# A nanobody against a DUF1492 domain-containing protein

The target, a DUF1492 domain-containing protein from Lactiplantibacillus plantarum: MDEIDFQKNRKYIKQYLPYALQIESLENRLTELNYKIDSISSPIVTGQPGGGEKRELADDLAKKEELKSRIDSLVSESKSIKNDLLNCIDRIGNPIQANVLELRYIDAMNVAQIGDILGYSVRQVIRQCNKGISRIKF

The starting nanobody, numbered sequentially along its chain: QVQLVETGGGLVQPGGSLRLSCTASGFTLNYRLVTWYRQAPGKQRELVAVILRRGDLTNYTDSVRGRFTISRDNTKNMVYLQMNSLKPEDTAVYYCNVNNLNSWGQGTQVTVSS

Co-folded model of the target and the binder:
Amino acid sequence: MDEIDFQKNRKYIKQYLPYALQIESLENRLTELNYKIDSISSPIVTGQPGGGEKRELADDLAKKEELKSRIDSLVSESKSIKNDLLNCIDRIGNPIQANVLELRYIDAMNVAQIGDILGYSVRQVIRQCNKGISRIKF
Amino acid sequence: QVQLVETGGGLVQPGGSLRLSCTASGFTLNYRLVTWYRQAPGKQRELVAVILRRGDLTNYTDSVRGRFTISRDNTKNMVYLQMNSLKPEDTAVYYCNVNNLNSWGQGTQVTVSS
Repeated sequence: MDEIDFQKNRKYIKQYLPYALQIESLENRLTELNYKIDSISSPIVTGQPGGGEKRELADDLAKKEELKSRIDSLVSESKSIKNDLLNCIDRIGNPIQANVLELRYIDAMNVAQIGDILGYSVRQVIRQCNKGISRIKF
Repeated sequence: QVQLVETGGGLVQPGGSLRLSCTASGFTLNYRLVTWYRQAPGKQRELVAVILRRGDLTNYTDSVRGRFTISRDNTKNMVYLQMNSLKPEDTAVYYCNVNNLNSWGQGTQVTVSS
């Protein structure tokens, strides 16, 4: 495979990454907000929030719904792209390369994280990514 | 909202078995990478087992290979860790996690003692 074809495949497989990264960021913010809401609902002294805590809780609940709505919008907008990439990766006959591509480009993990999970060196993860990219067929 | 729940821990004798469960509320575990970690008192959290999105690839830390089995049931939105031939060194709090989450559940205590 020449360099031009390799770069076209790489650009193709990277299409979902902006969505995956933004969805991950929003999900982490939602998780942090849920912990905050849970801690407010159990004050040590009374069990009922004061006036400032009621206003803060109401703002946090509204923010929670906003985050959920933003996540749902991104998931819906990116569904077709994600499914196309997953189908493309499914046609790669090597299960190591298919799983590495999914971890890298669907789950948005960096190569060090992938190496830790699979028991591979960073160099091996990069090599399997590049081999997988070279196997992409449209 | 995203929340991970671990269950199935307990007190067992050496050589015994336990089956841990991991589920999530607010999203599906189906087609996600799921990892079990454990943390003994005074030690760093360590990877125990991983099951990849397709369920066609698993990995284990060396100390549990052959004794522990990770699996998933997509119809129940659950991931399991079957622990056989348990040893005192397996005593720890066990946590499941989905890739890219920065938060941890409460975990489930496994104690292996005679």

Every structure and outcome here is a computer prediction, and none is a measurement.

## CDR2 and the flanking loops

What happens when the binder's CDR2 takes Arg53Gly and Leu57Pro? The mutant outperforms the starting design in silico and becomes the incumbent. Position 53 gives up salt bridges to the target's Glu102 and Asp107, while position 57 moves from target Leu118 to Ile96. The pose shifts, bringing binder Arg54 against target Ala98 and Asn99, with a backbone hydrogen bond to the latter. This closer seating may outweigh the lost bridges.

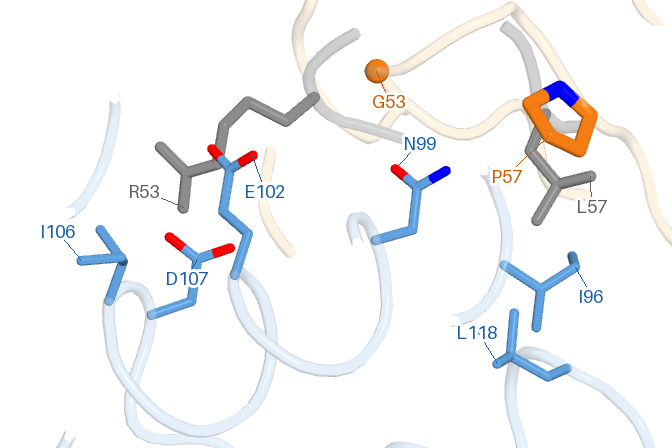
Arg53Gly and Leu57Pro near target Ile96, Glu102, Asp107 and Leu118, with old side chains gray, new ones orange and target residues blue. The close-ups each come from a single predicted structure, whose polar contacts are dashed; the description keeps to bonds found in a majority of the models.

How does the incumbent respond to Leu52Gly with Arg54Ala? The predicted effect is strongly negative, and no reliable complex emerges. Binder Leu52 lies against target Asn99 and Leu118, while Arg54 forms salt bridges to target Asp90 and Glu102. Shortening both probably strips away too much packing and charge pairing.

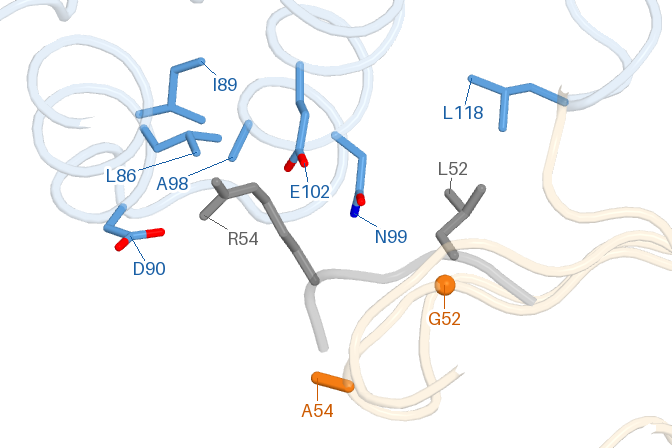
Leu52Gly and Arg54Ala overlaid on the incumbent's pose, near target Asp90, Asn99, Glu102 and Leu118.

What about Leu33Ile in CDR1 with Asn102Asp in CDR3? This mutant underperforms badly in silico, and its placement is uncertain. Binder Leu33 rests on target Leu103 and Ile117, whereas binder Asn102 only grazes target Asn28. Isoleucine branches nearer the backbone and may fit poorly, though the added charge could also be responsible.

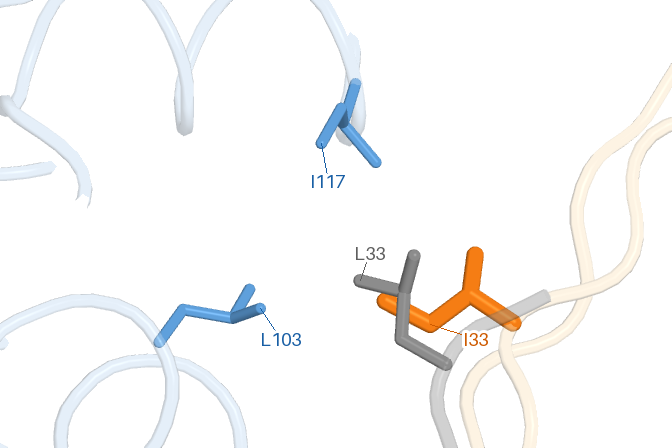
Leu33Ile beside target Leu103 and Ile117.

Where do Gly53Pro, Arg54Tyr and Pro57Leu lead? They are predicted to strengthen binding, and all are carried forward. Glycine barely reached target Asn99, but proline packs against it and Glu102. Tyr54 replaces arginine's salt bridges with hydrogen bonds to the same target acids, Asp90 and Glu102, and also reaches Pro95. The restored Leu57 covers target Pro95 as well as Ile96. Broader packing plausibly explains the gain, although no change is isolated.

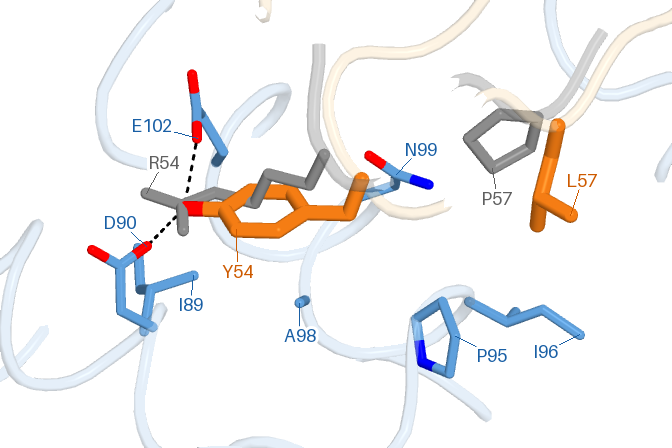
Arg54Tyr and Pro57Leu near target Asp90, Pro95, Ile96 and Glu102.

## Around the target's Ile117, Leu118 and Asp90

What follows from Val50Ile and Leu52Ile? Binding is predicted to diminish sharply, with no dependable pose. Binder Val50 meets target Ile117, and Leu52 meets target Asn99 and Leu118. The replacements are just as hydrophobic, so the extra bulk at 50 or the altered branching at 52 may be the obstacle.

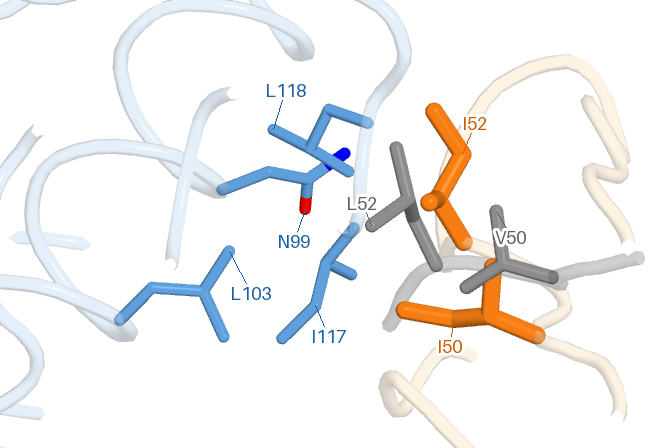
Val50Ile and Leu52Ile near target Asn99, Ile117 and Leu118.

How do phenylalanines fare, as Tyr54Phe and Leu57Phe? The mutant greatly underperforms in silico and cannot be placed with confidence. Phe54 lacks the hydroxyl that lets tyrosine hydrogen-bond to target Asp90 and Glu102, perhaps leaving those acids without a partner. Phe57 may also be too large for leucine's place on target Pro95 and Ile96.

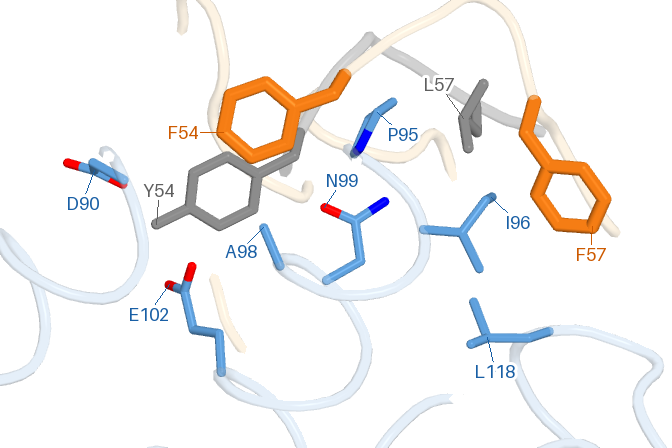
Tyr54Phe and Leu57Phe near target Asp90, Pro95, Ile96 and Glu102.

Suppose Tyr54Arg is paired with Leu33Ile: what then? The predicted effect is heavily negative. Yet Arg54 recovers its salt bridges to target Asp90 and Glu102, Ile33 touches target Leu103 as leucine did, and CDR3 gains hydrogen bonds to target Asp107. These contacts do not explain the drop. Arg54 served in earlier incumbents, so suspicion falls on Ile33, without proof.

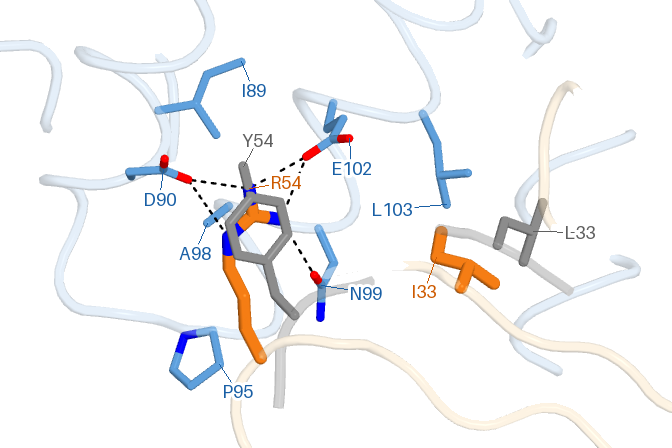
Leu33Ile and Tyr54Arg near target Asp90, Glu102 and Leu103.

What do Leu33Glu and Asn59His do? They are predicted to weaken binding severely, leaving the arrangement unresolved. Glutamate puts a charge where binder Leu33 covers the hydrophobic target Leu103. Binder Asn59 hydrogen-bonds to the backbone of target Ile117 and leans on Leu118, a geometry that histidine's ring may not reproduce.

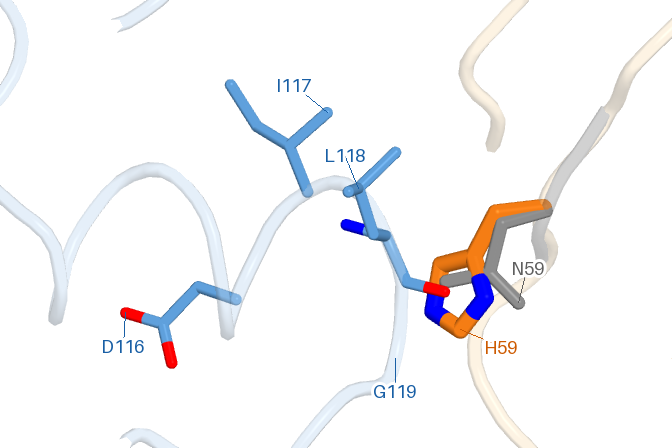
Asn59His overlaid on the incumbent's pose, beside target Ile117 and Leu118.

How do Tyr54Phe and Leu57Phe behave alongside Asn102Arg? This mutant also underperforms by a wide margin in silico, without a credible pose. Binder Asn102 has only a glancing contact with target Asn28. Arginine there evidently cannot offset whatever the phenylalanines cost near target Asp90, Pro95 and Glu102.

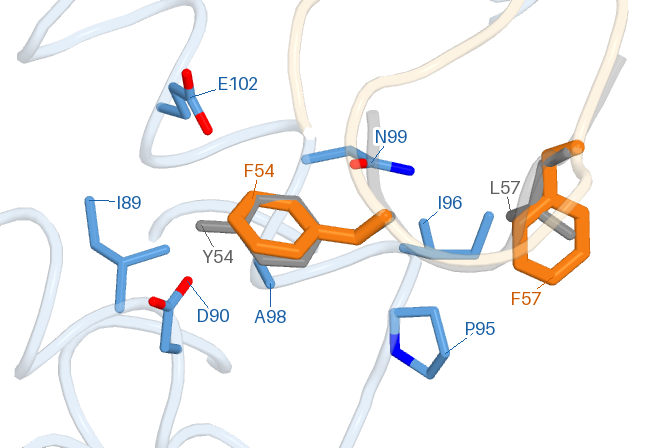
Tyr54Phe and Leu57Phe among target Asp90, Pro95, Ile96 and Glu102.

## CDR1 and its neighbours

What comes of Leu33Phe with Asn99Asp in the binder? The predicted effect is about neutral, so the incumbent stays. Phe33 keeps leucine's contact with target Leu103 and extends to Met109. Binder Asn99 only brushed that methionine, and the aspartate sits near the like-charged target Asp107. Added packing and repulsion may cancel, or both may matter little.

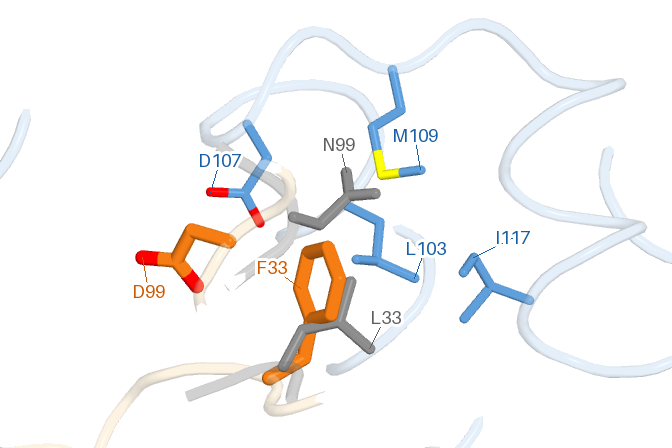
Leu33Phe and Asn99Asp near target Leu103, Asp107 and Met109.

And if Leu52Ile, Tyr54Ala and Asn59Phe arrive together? The predicted effect is steeply negative, and the model settles on no trustworthy complex. Ala54 is too short to reach target Asp90 as tyrosine does, Phe59 has no side-chain donor for the backbone of target Ile117, and Ile52 alters the shape facing target Leu118. Any of these could be costly.

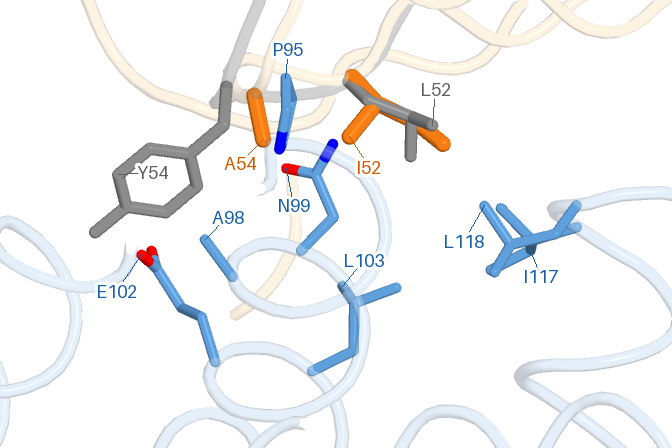
Leu52Ile and Tyr54Ala overlaid on the incumbent's pose, near target Asn99, Glu102 and Leu118.

What is the result of Arg32Lys and Thr35Ile? The pair is predicted to boost binding, and this mutant takes over as the incumbent. Neither original residue touches the target consistently, nor does Lys32. Ile35, however, packs against target Ile117. Replacing a small polar group with a hydrophobic one beside that residue is the likeliest explanation, though lysine could help indirectly.

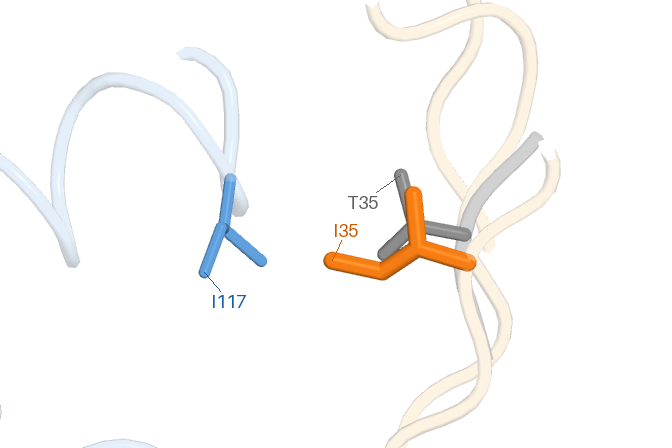
Thr35Ile beside target Ile117.

How does the design take Leu57Tyr with Asn59Leu? It underperforms markedly in silico, and its pose is in doubt. Tyrosine brings a large ring to binder Leu57's seat on target Pro95 and Ile96. Leu59 resembles asparagine in size but cannot make its hydrogen bond to the backbone of target Ile117. Crowding, the missing bond or both may be at fault.

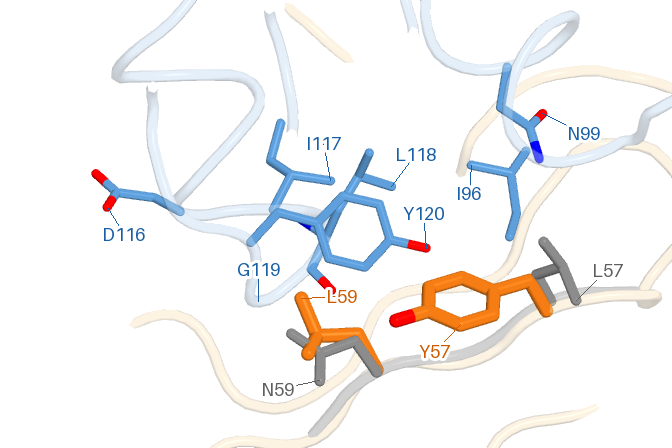
Leu57Tyr and Asn59Leu overlaid on the incumbent's pose, near target Ile96, Ile117 and Leu118.

## The target's Asp90, Glu102 and Asn99

What happens with Tyr31Arg and Tyr54Leu? The predicted effect is positive, and both changes join the incumbent. Binder Tyr31 had no lasting contact, whereas Arg31 forms salt bridges to target Asp90 and Glu102 and hydrogen-bonds to the backbone of Leu86. Leu54 gives up tyrosine's hydrogen bonds to those acids but still packs on target Ala98, Asn99 and Glu102, keeping the backbone bond to Asn99. The loops appear to divide the work: CDR1 now pairs with the acids, which may free position 54 to be hydrophobic.

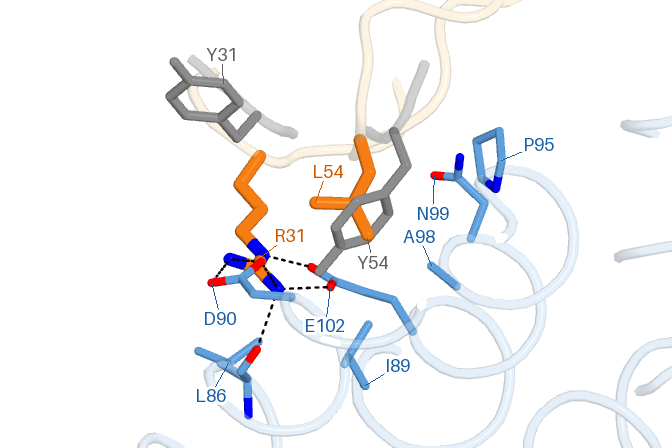
Tyr31Arg and Tyr54Leu near target Leu86, Asp90, Asn99 and Glu102.

What about Leu54Tyr combined with Leu52Ser? Binding is predicted to weaken greatly, and no convincing pose remains. Serine is small and polar where binder Leu52 covers target Asn99 and Leu118. Tyrosine suited position 54 earlier, but might now compete with binder Arg31 for the target's acids.

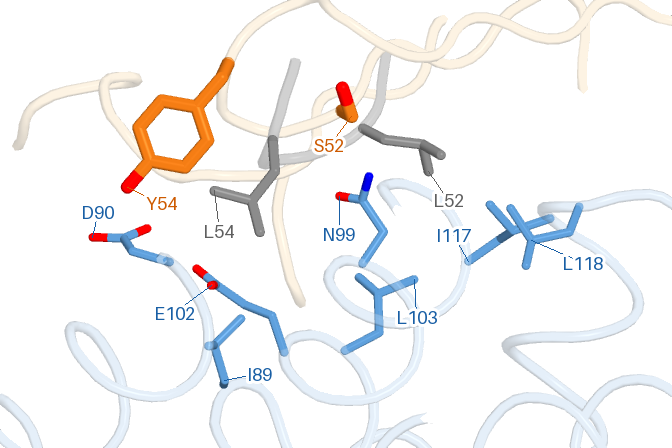
Leu52Ser and Leu54Tyr overlaid on the incumbent's pose, near target Asp90, Asn99, Glu102 and Leu118.

How do Leu52Ile and Asn100Glu turn out? The mutant underperforms substantially in silico, with no well-defined complex. Isoleucine again reshapes the contact with target Asn99 and Leu118. Binder Asn100 lies against target Glu24 and hydrogen-bonds to the backbone of Asp107, so glutamate would bring negative charge to an already acidic spot, where repulsion is plausible.

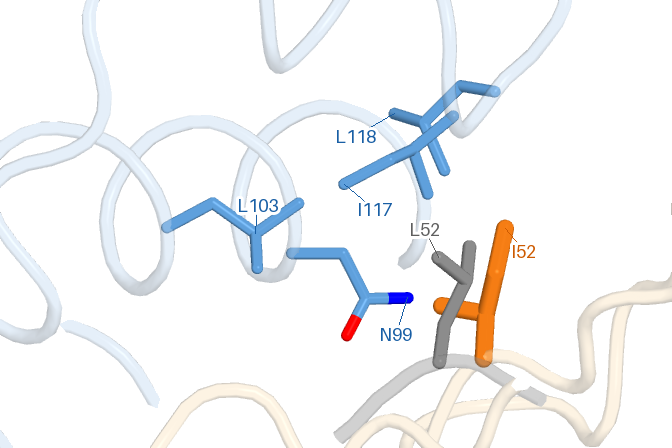
Leu52Ile near target Asn99, Leu103, Ile117 and Leu118.

## The whole interface

The best design overall carries Tyr31Arg, Arg32Lys, Thr35Ile, Arg53Pro and Arg54Leu. It far outperforms the starting nanobody in silico, and its interface is predicted with confidence.

Its sequence: QVQLVETGGGLVQPGGSLRLSCTASGFTLNRKLVIWYRQAPGKQRELVAVILPLGDLTNYTDSVRGRFTISRDNTKNMVYLQMNSLKPEDTAVYYCNVNNLNSWGQGTQVTVSS

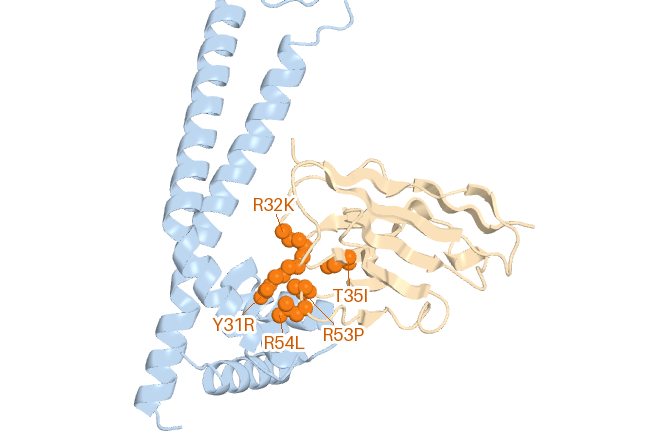
The final complex, with the target pale blue, the binder pale orange and side chains that differ from the start as orange spheres.

What does this target want from a binder? The predictions favor a polar partner for its Asp90 and Glu102, supplied in the best design by binder Arg31. Beside that, they favor compact CDR2 packing, with binder Pro53 on target Glu102 and Leu103, Leu54 along target Ala98 and Asn99, and Leu57 on target Pro95.

They also favor hydrophobic cover for the target's Leu103, Met109, Ile117 and Leu118, provided by binder Leu33, Ile35, Val50 and Leu52. At the edges, the small amides of binder Asn59 and Asn100 hydrogen-bond to the target backbone at Ile117 and Asp107.

Because the changes came in combinations, the cautions apply to no single change with certainty. Still, the predictions argue against replacing the binder's Leu52, even with isoleucine, or its Asn59. They also discourage isoleucine or glutamate at binder position 33, aromatic rings at 57, alanine at 54 and negative charge at 100.